Shaping a minibinder against a DUF1819 family protein

A tryptophan lies among valines and a methionine on the face of our target, a DUF1819 family protein from Enterobacterales, and a phenylalanine of our 72-residue minibinder rests against it. All the structures and outcomes here come from computer models, and none has been checked in the laboratory.

The target, possibly one domain of the full protein: MRYARTIRWRIEGLGDEFMTDLLAASERAYVQMLMMSLLIHSPVVADFMRHTLAEARRTYKPALTADAWSEFYDTRVRAYAELGGFSDSTVKKMGNNAIKALVDSGYLSDSRTKKIQPVYLMPEVKDWLVRLGREDLIEVMECTI

The starting binder: MSEDVEERLEAVEEFFEEIEESDEDDDLSEIMALAKKFFKSSSGPDDELTKRLLALVFFLLIYLFFAVYFPR

Here is the predicted structure of the unmutated complex.
């Protein structure tokens, strides 16, 4: 993996104040700040939450299906051609990794059952999203869209 | 507090340098197992520091995975 030298700079792309707050945060705020950083830098994951996870909550589904990511990906390929051309195994890895991130941030119970859980953003996380000009992610992270 | 922050970041950077030398094909589960071993030697078995470093590594790996396939 050719990314060790850049990881510090990518984390610090949000600034030293963010890193200080992250490392001092409560356990719940810590994982939410990590998740917000992921969503800021990986819009496809935010789109999955915006379109698939939020719809499941709005329609009172208890869990995501095994095909949730692949169905989402198929929809995105129809809308954005640059997303096409990935192998089925790559799309599966993308889905597994997105699901694991949702599990670790508290949106899903575990990778197997994928039971949907409510997440309430900590005030300091909302404050950071406002400071970064990303109020749009508040709605995503609380699944209110 | 800046010493604590710097030490934590240095530990994460040392881990990533370690795995860069070993293998480019490891999957996420194998890398996280290596991270557990790496950080366990500097902390206790149920240390909050270890848990937080593992979460940081995990989210960094997820971020880097998506950055390969979805350039900004």
């Amino acid at each position: 993996m050719r990314y060790a030298r850049t990881i510090r700079w990518r984390i610090e792309g949000l600034g030293d104040e963010f890193m200080t707050d992250l490392l001092a945060a409560s356990e719940r705020a810590y994982v939410q700040m990590l998740m917000m950083s992921l969503l800021i830098h990986s819009p496809v994951v935010a789109d999955f939450m915006r379109h698939t996870l939020a719809e499941a909550r709005r329609t009172y589904k208890p869990a995501l299906t095994a095909d949730a990511w692949s169905e989402f990906y198929d929809t995105r390929v129809r809308a954005y051609a640059e997303l096409g051309g990935f192998s089925d195994s790559t799309v599966k890895k993308m889905g597994n990794n997105a699901i694991k991130a949702l599990v670790d941030s508290g949106y899903l119970s575990d990778s197997r059952t994928k039971k949907i859980q409510p997440v309430y953003l900590m005030p300091e996380v909302k404050d950071w999203l406002v400071r970064l000009g990303r109020e749009d992610l508040i709605e995503v992270m609380e699944c209110t869209i | 507090m800046s010493e604590d922050v710097e030490e934590r970041l240095e530990a994460v950077e040392e881990f990533f340098e370690e795995i860069e030398e070993s293998d480019e094909d490891d999957d996420l589960s194998e890398i996280m197992a290596l991270a557990k071993k790496f950080f366990k030697s500097s902390s206790g078995p149920d240390d909050e520091l270890t848990k937080r470093l593992l979460a940081l590594v995990f989210f960094l790996l997820i971020y880097l995975f998506f950055a390969v396939y979805f350039p900004r």

The binder has three helices. The third lays mostly hydrophobic side chains along the target, while the first covers the target's N-terminal region. Each variant is compared with the parent sequence, meaning the best design so far. Substitutions are always in the binder.

1. We begin in the third helix, changing arginine 52 to methionine and tyrosine 63 to isoleucine. The pair is predicted to be very harmful. In the parent, Arg52 lies against target Tyr30 and hydrogen-bonds to the backbone of Ala25, while Tyr63 touches target Arg10 and His41. Neither new side chain can make such hydrogen bonds, but the model finds no reliable placement for this binder, so we cannot assign blame.

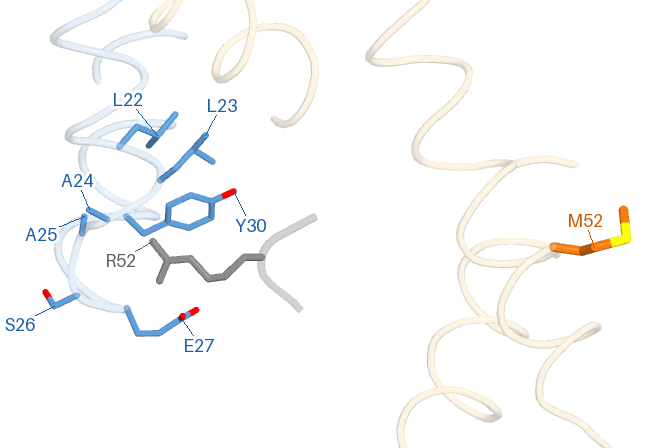
Arginine 52 to methionine, overlaid on the parent's pose near target Ala25 and Tyr30, with the old side chain gray, the new one orange and the target's residues blue. The close-ups each come from a single predicted structure, whose polar contacts are dashed; the text goes by what most predictions agree on, which may be fewer bonds.

2. Next come leucine 9 to glutamate, phenylalanine 58 to tryptophan and tyrosine 69 to isoleucine. This variant comes out far behind in the prediction. Position 9 loses target Met19, and Trp58 keeps target Lys100 but leaves Ala101 and Asp104. The binder's Tyr69 spans target Phe86, Thr90 and Met94, whereas the shorter isoleucine reaches only Phe86. With packing thinned at both ends, the binder shifts.

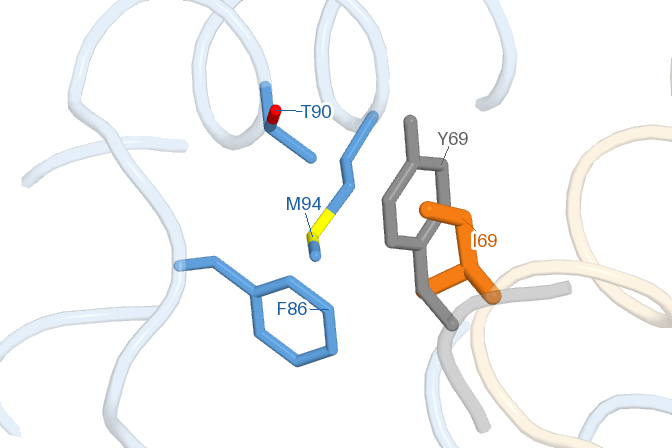
Tyrosine 69 to isoleucine, beside target Phe86, Thr90 and Met94.

3. Changing arginine 52 to tyrosine and alanine 55 to methionine is strongly disfavored by the calculation. The small Ala55 only grazes target Tyr30 and Leu34, a helical turn from Arg52. Bulky replacements may crowd this stretch, though without a trustworthy model of the complex that remains a guess.

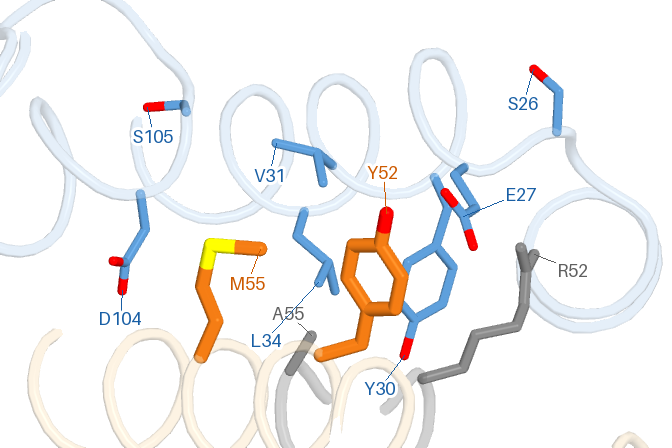
Arginine 52 to tyrosine and alanine 55 to methionine, near target Tyr30, Val31 and Leu34.

4. Now we reverse two charges, glutamate 24 to lysine and arginine 52 to glutamate. The variant is predicted to bind much worse. Glu24, in a loop, has no lasting contact to lose. Glutamate at 52 cannot donate arginine's hydrogen bond to the target backbone and would bring negative charge near target Glu27. That is a plausible cause, but no dependable pose emerges to check it.

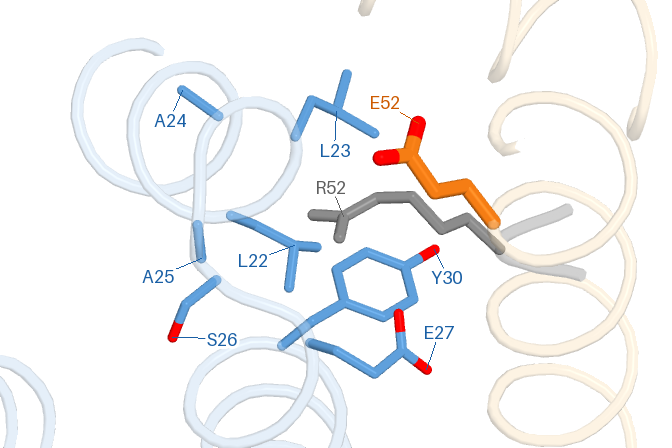
Arginine 52 to glutamate, overlaid on the parent's pose near target Ala25, Glu27 and Tyr30.

5. We change arginine 8 to asparagine, isoleucine 19 to asparagine and phenylalanine 70 to isoleucine. Together they come out behind in the prediction. The binder's Arg8 holds target Leu23 by packing and a backbone hydrogen bond, and asparagine does neither. Ile70 keeps target Phe86 and Met94 but loses the ring's reach to Val44 and Leu83. The binder shifts, and Asn19, replacing a faint contact with target Tyr3, hydrogen-bonds to Asn97, apparently too little compensation.

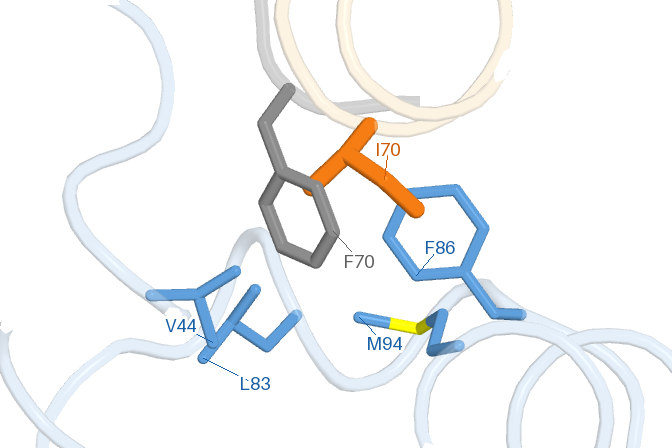
Phenylalanine 70 to isoleucine, among target Val44, Leu83, Phe86 and Met94.

6. Here the substitutions are arginine 8 to isoleucine, leucine 60 to isoleucine and phenylalanine 66 to leucine. The calculation disfavors them heavily. In the parent, Phe66 fills the pocket formed by target Val44, Val45, Trp69, Met94 and Ala98, and leucine may leave it partly empty. But Arg8's hold on target Leu23 and Leu60's fit against Ile7 and Ile11 are also at stake, and the model cannot place the variant with confidence.

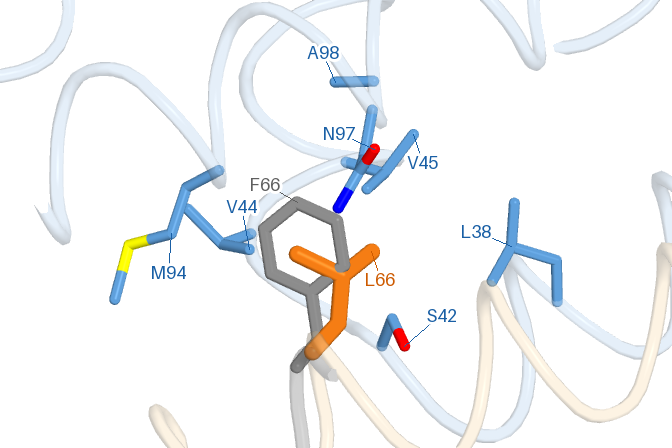
Phenylalanine 66 to leucine, among target Val44, Val45, Met94 and Ala98.

7. This variant carries glutamate 24 to leucine, leucine 56 to histidine and phenylalanine 70 to valine. It falls far behind in the prediction. Position 24 has no steady partner. Histidine puts a polar ring where Leu56 brushes target Ile11, Tyr30 and Leu34, and valine is probably too short for Phe70's hydrophobic patch. No convincing complex forms, so these explanations stay tentative.

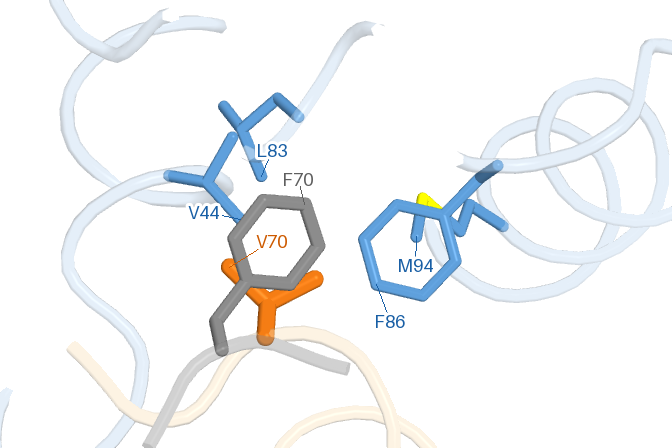
Phenylalanine 70 to valine, near target Val44, Leu83, Phe86 and Met94.

8. We turn to glutamate 20 to phenylalanine, aspartate 23 to serine and isoleucine 62 to glutamine. The combination is predicted to be harmful. Glu20 hydrogen-bonds to the backbone of target Arg2, Tyr3 and Ala4, whereas phenylalanine merely leans on Tyr3. A carboxylate suits exposed backbone amides, so this loss seems the likeliest cause. Position 23 stays out of contact, and Gln62 retains target Leu38 and Asn97, although it is more polar.

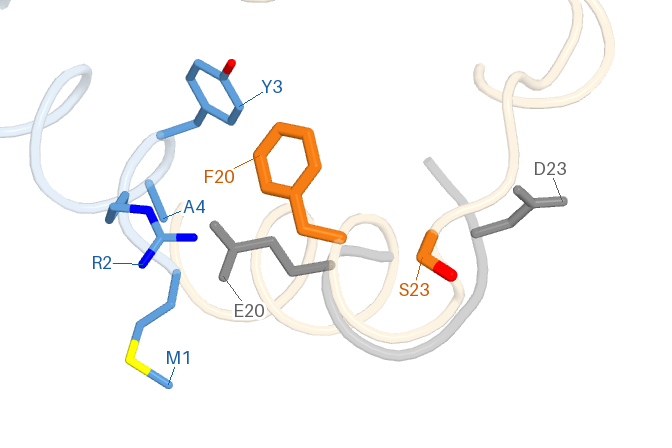
Glutamate 20 to phenylalanine and aspartate 23 to serine, near target Met1, Arg2, Tyr3 and Ala4.

9. Changing glutamate 13 to aspartate and leucine 61 to isoleucine gives a variant predicted to bind worse. Asp13 preserves the salt bridge to target Arg8, and position 61 has no regular contact either way. Elsewhere, binder Glu6 loses its bridge to that arginine and binder Phe16 leaves target Tyr3. The local contacts explain little, though both replacements are generally poorer helix formers.

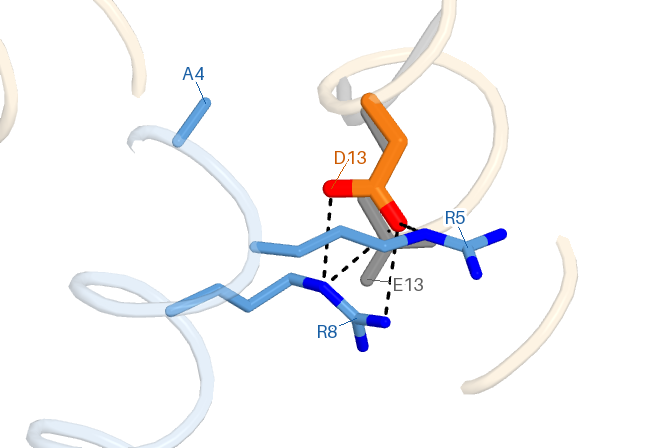
Glutamate 13 to aspartate, beside target Ala4, Arg5 and Arg8.

10. Now take leucine 28 to glutamine, arginine 52 to valine and phenylalanine 58 to arginine. This set is favored by the calculation. Leu28, in the second helix, simply rests on target Lys100, while glutamine hydrogen-bonds to both Lys100 and Asn97. Val52 gives up arginine's hydrogen bonding but nestles against target Leu22, Leu23 and Tyr30. Arg58 trades the ring's packing on target Lys100 and Ala101 for a salt bridge with Asp104, and binder Ile62 takes up those vacated contacts. Each side chain seems to match its surroundings, though we cannot divide the credit. All three are carried into the new parent sequence.

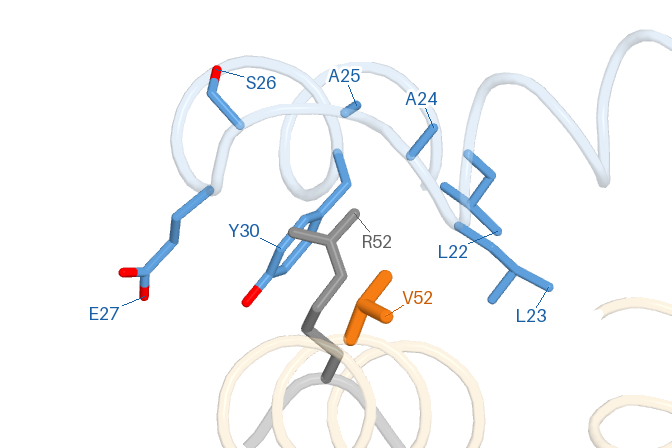
Arginine 52 to valine, beside target Leu22, Leu23 and Tyr30.

11. On that parent we change aspartate 26 to leucine and tyrosine 63 to isoleucine. The pair is predicted to be helpful. Tyr63, by now lying against target Thr6 and His41, gives way to an isoleucine that keeps His41 and picks up Leu38, a natural hydrophobic partner. Binder Phe66 also gains target Ser42. In the loop, Asp26 only skims target Tyr3 and leucine has no steady partner, so contacts reveal no role for it. Both substitutions join the parent sequence. Ile63 also appeared in variant 1, so that setback probably reflects Met52 or the different background.

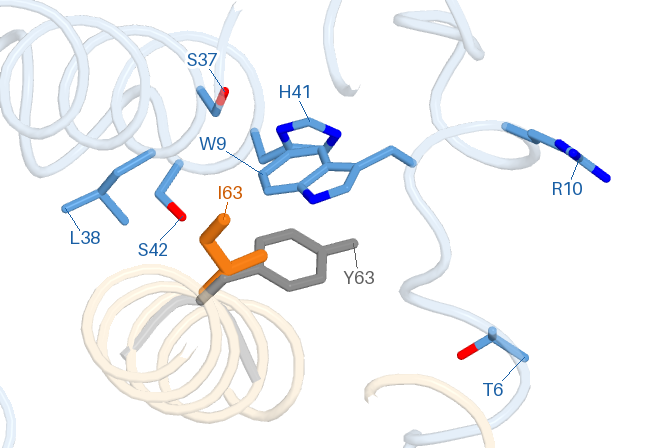
Tyrosine 63 to isoleucine, near target Thr6, Leu38, His41 and Ser42.

12. Next are valine 5 to proline, leucine 9 to glutamate and arginine 58 to tryptophan. The prediction puts this variant far behind. Val5 sits on target Leu23, whereas proline, which can disturb a helix, touches Thr20 instead. Glu9 still meets target Met19, but brings charge to a hydrophobic contact. Trp58 exchanges the salt bridge with target Asp104 for a hydrogen bond and lies on Lys100, which binder Ile62 loses.

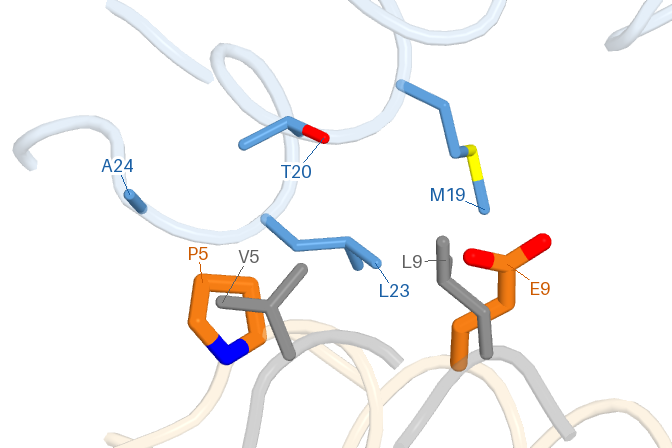
Leucine 9 to glutamate and valine 5 to proline, near target Met19, Thr20 and Leu23.

13. We pair leucine 9 to glutamate with valine 52 to lysine. The calculation disfavors the result. Lys52 restores the hydrogen bond to the backbone of target Ala25 but abandons valine's packing on Leu22 and Leu23, and binder Ala55 leaves target Tyr30. Compact hydrophobic packing may be worth more here than that bond. However, Glu9 now sets a charge against target Met19 and Leu23, and could share the cost.

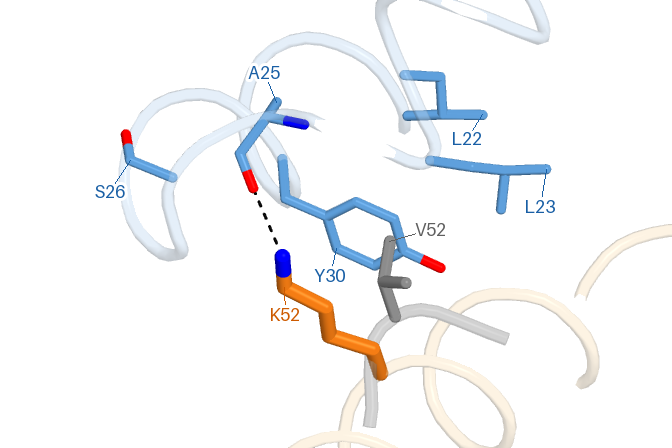
Valine 52 to lysine, near target Leu22, Leu23, Ala25 and Tyr30.

14. With arginine 58 to tryptophan and leucine 60 to isoleucine, the binder is predicted to bind worse. Trp58 again replaces the salt bridge to target Asp104 with a hydrogen bond and appears to displace Ile62 from target Lys100. Leu60 touches target Ile7 and Trp9, while isoleucine, branching closer to the backbone, keeps only Ile7. Either change could matter.

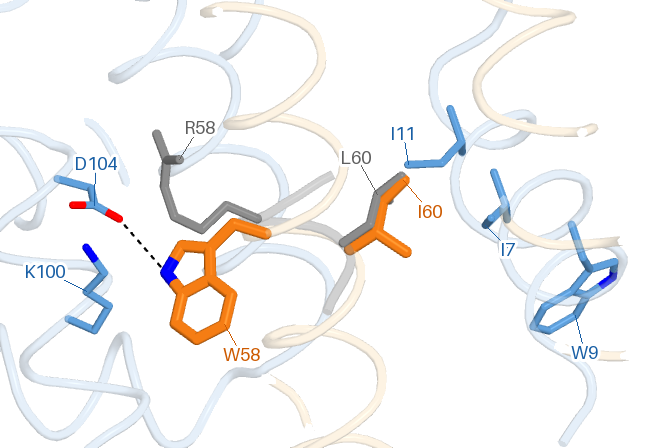
Arginine 58 to tryptophan and leucine 60 to isoleucine, with target Ile7, Trp9, Lys100 and Asp104.

15. This time we combine leucine 9 to glutamate and arginine 58 to tryptophan. They are predicted to be harmful. Glu9 stays on target Met19 but sits near Asp16, where like charges should repel, and Trp58 again forfeits the salt bridge. Variant 12 differs only by Pro5 and fares worse still, which suggests that the proline carries its own penalty.

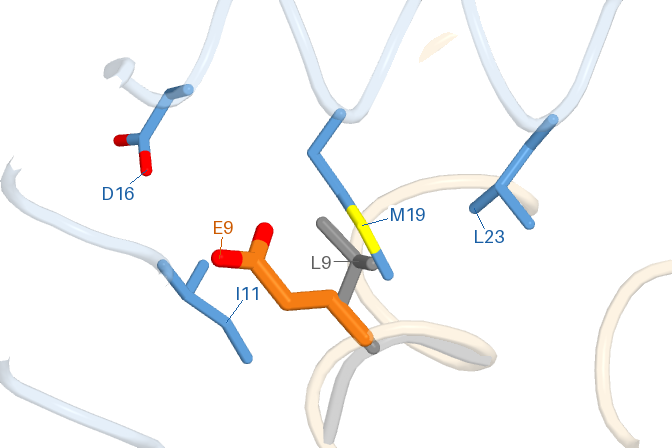
Leucine 9 to glutamate, near target Asp16, Met19 and Leu23.

16. Consider leucine 9 to glutamine with arginine 58 to threonine. This pair comes out behind in the prediction. Gln9 keeps target Met19 without adding charge, though it is more polar than leucine. Thr58 touches target Lys100 but no longer engages Asp104, and binder Val52 slips off target Leu22. Avoiding both glutamate's charge and tryptophan's bulk is not enough, which points to the value of the parent's side chains themselves.

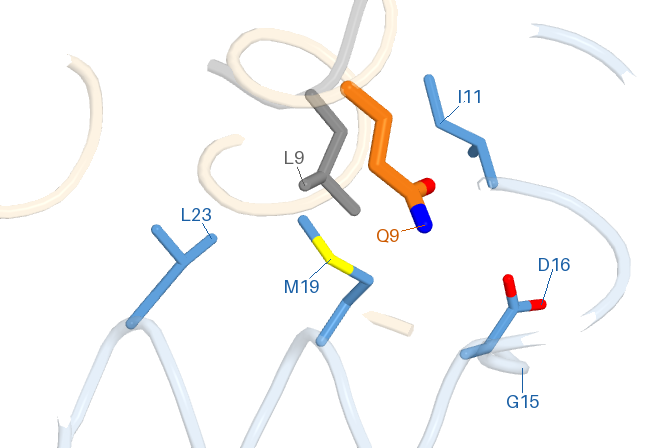
Leucine 9 to glutamine, near target Asp16, Met19 and Leu23.

17. We change leucine 9 to glutamate, glutamate 14 to arginine and arginine 58 to tryptophan. The variant is disfavored by the calculation. Position 14 has no settled contact with the target as either residue. As in variant 15, Glu9 lies near target Asp16 and Trp58 lacks the salt bridge to Asp104, and the added arginine does not rescue them.

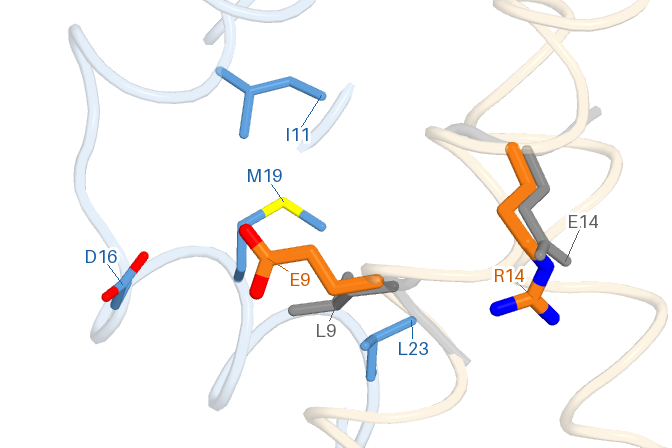
Leucine 9 to glutamate and glutamate 14 to arginine, with target Asp16, Met19 and Leu23.

The best design overall is variant 11, with Leu26, Gln28, Val52, Arg58 and Ile63. It comes out far ahead of the starting binder in the prediction, and its interface is modelled with confidence.

Its sequence: MSEDVEERLEAVEEFFEEIEESDEDLDQSEIMALAKKFFKSSSGPDDELTKVLLALVRFLLIILFFAVYFPR

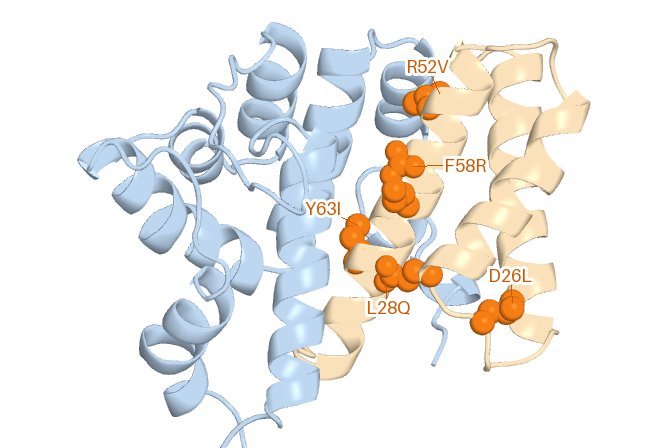
The whole final complex, with the target pale blue, the binder pale orange and the side chains that differ from the start as orange spheres.

So what does this target want? Most substitutions came in groups, so individual preferences are inferences. The predictions favor a hydrophobic third helix: Phe59 on target Leu34, Met35 and Leu38, Leu60 on target Ile7 and Trp9, and isoleucines at 62 and 63 against target Leu38. At its end they favor aromatic rings, with Phe66 in the pocket by target Trp69, and Phe65, Tyr69 and Phe70 around target Met94. The target's patch of Met19, Leu22, Leu23 and Tyr30 suits aliphatic side chains, namely the binder's Val5, Leu9 and Val52.

Around that core, the predictions favor matched polar partners: Arg58 for target Asp104, Gln28 for target Asn97 and Lys100, Glu13 for target Arg8, and Glu20 for the target's N-terminal backbone. They argue against shrinking the rings at 66, 69 and 70, placing long or bulky side chains at 52, putting proline at 5 or a polar residue at 9, and giving up the positive charge at 58.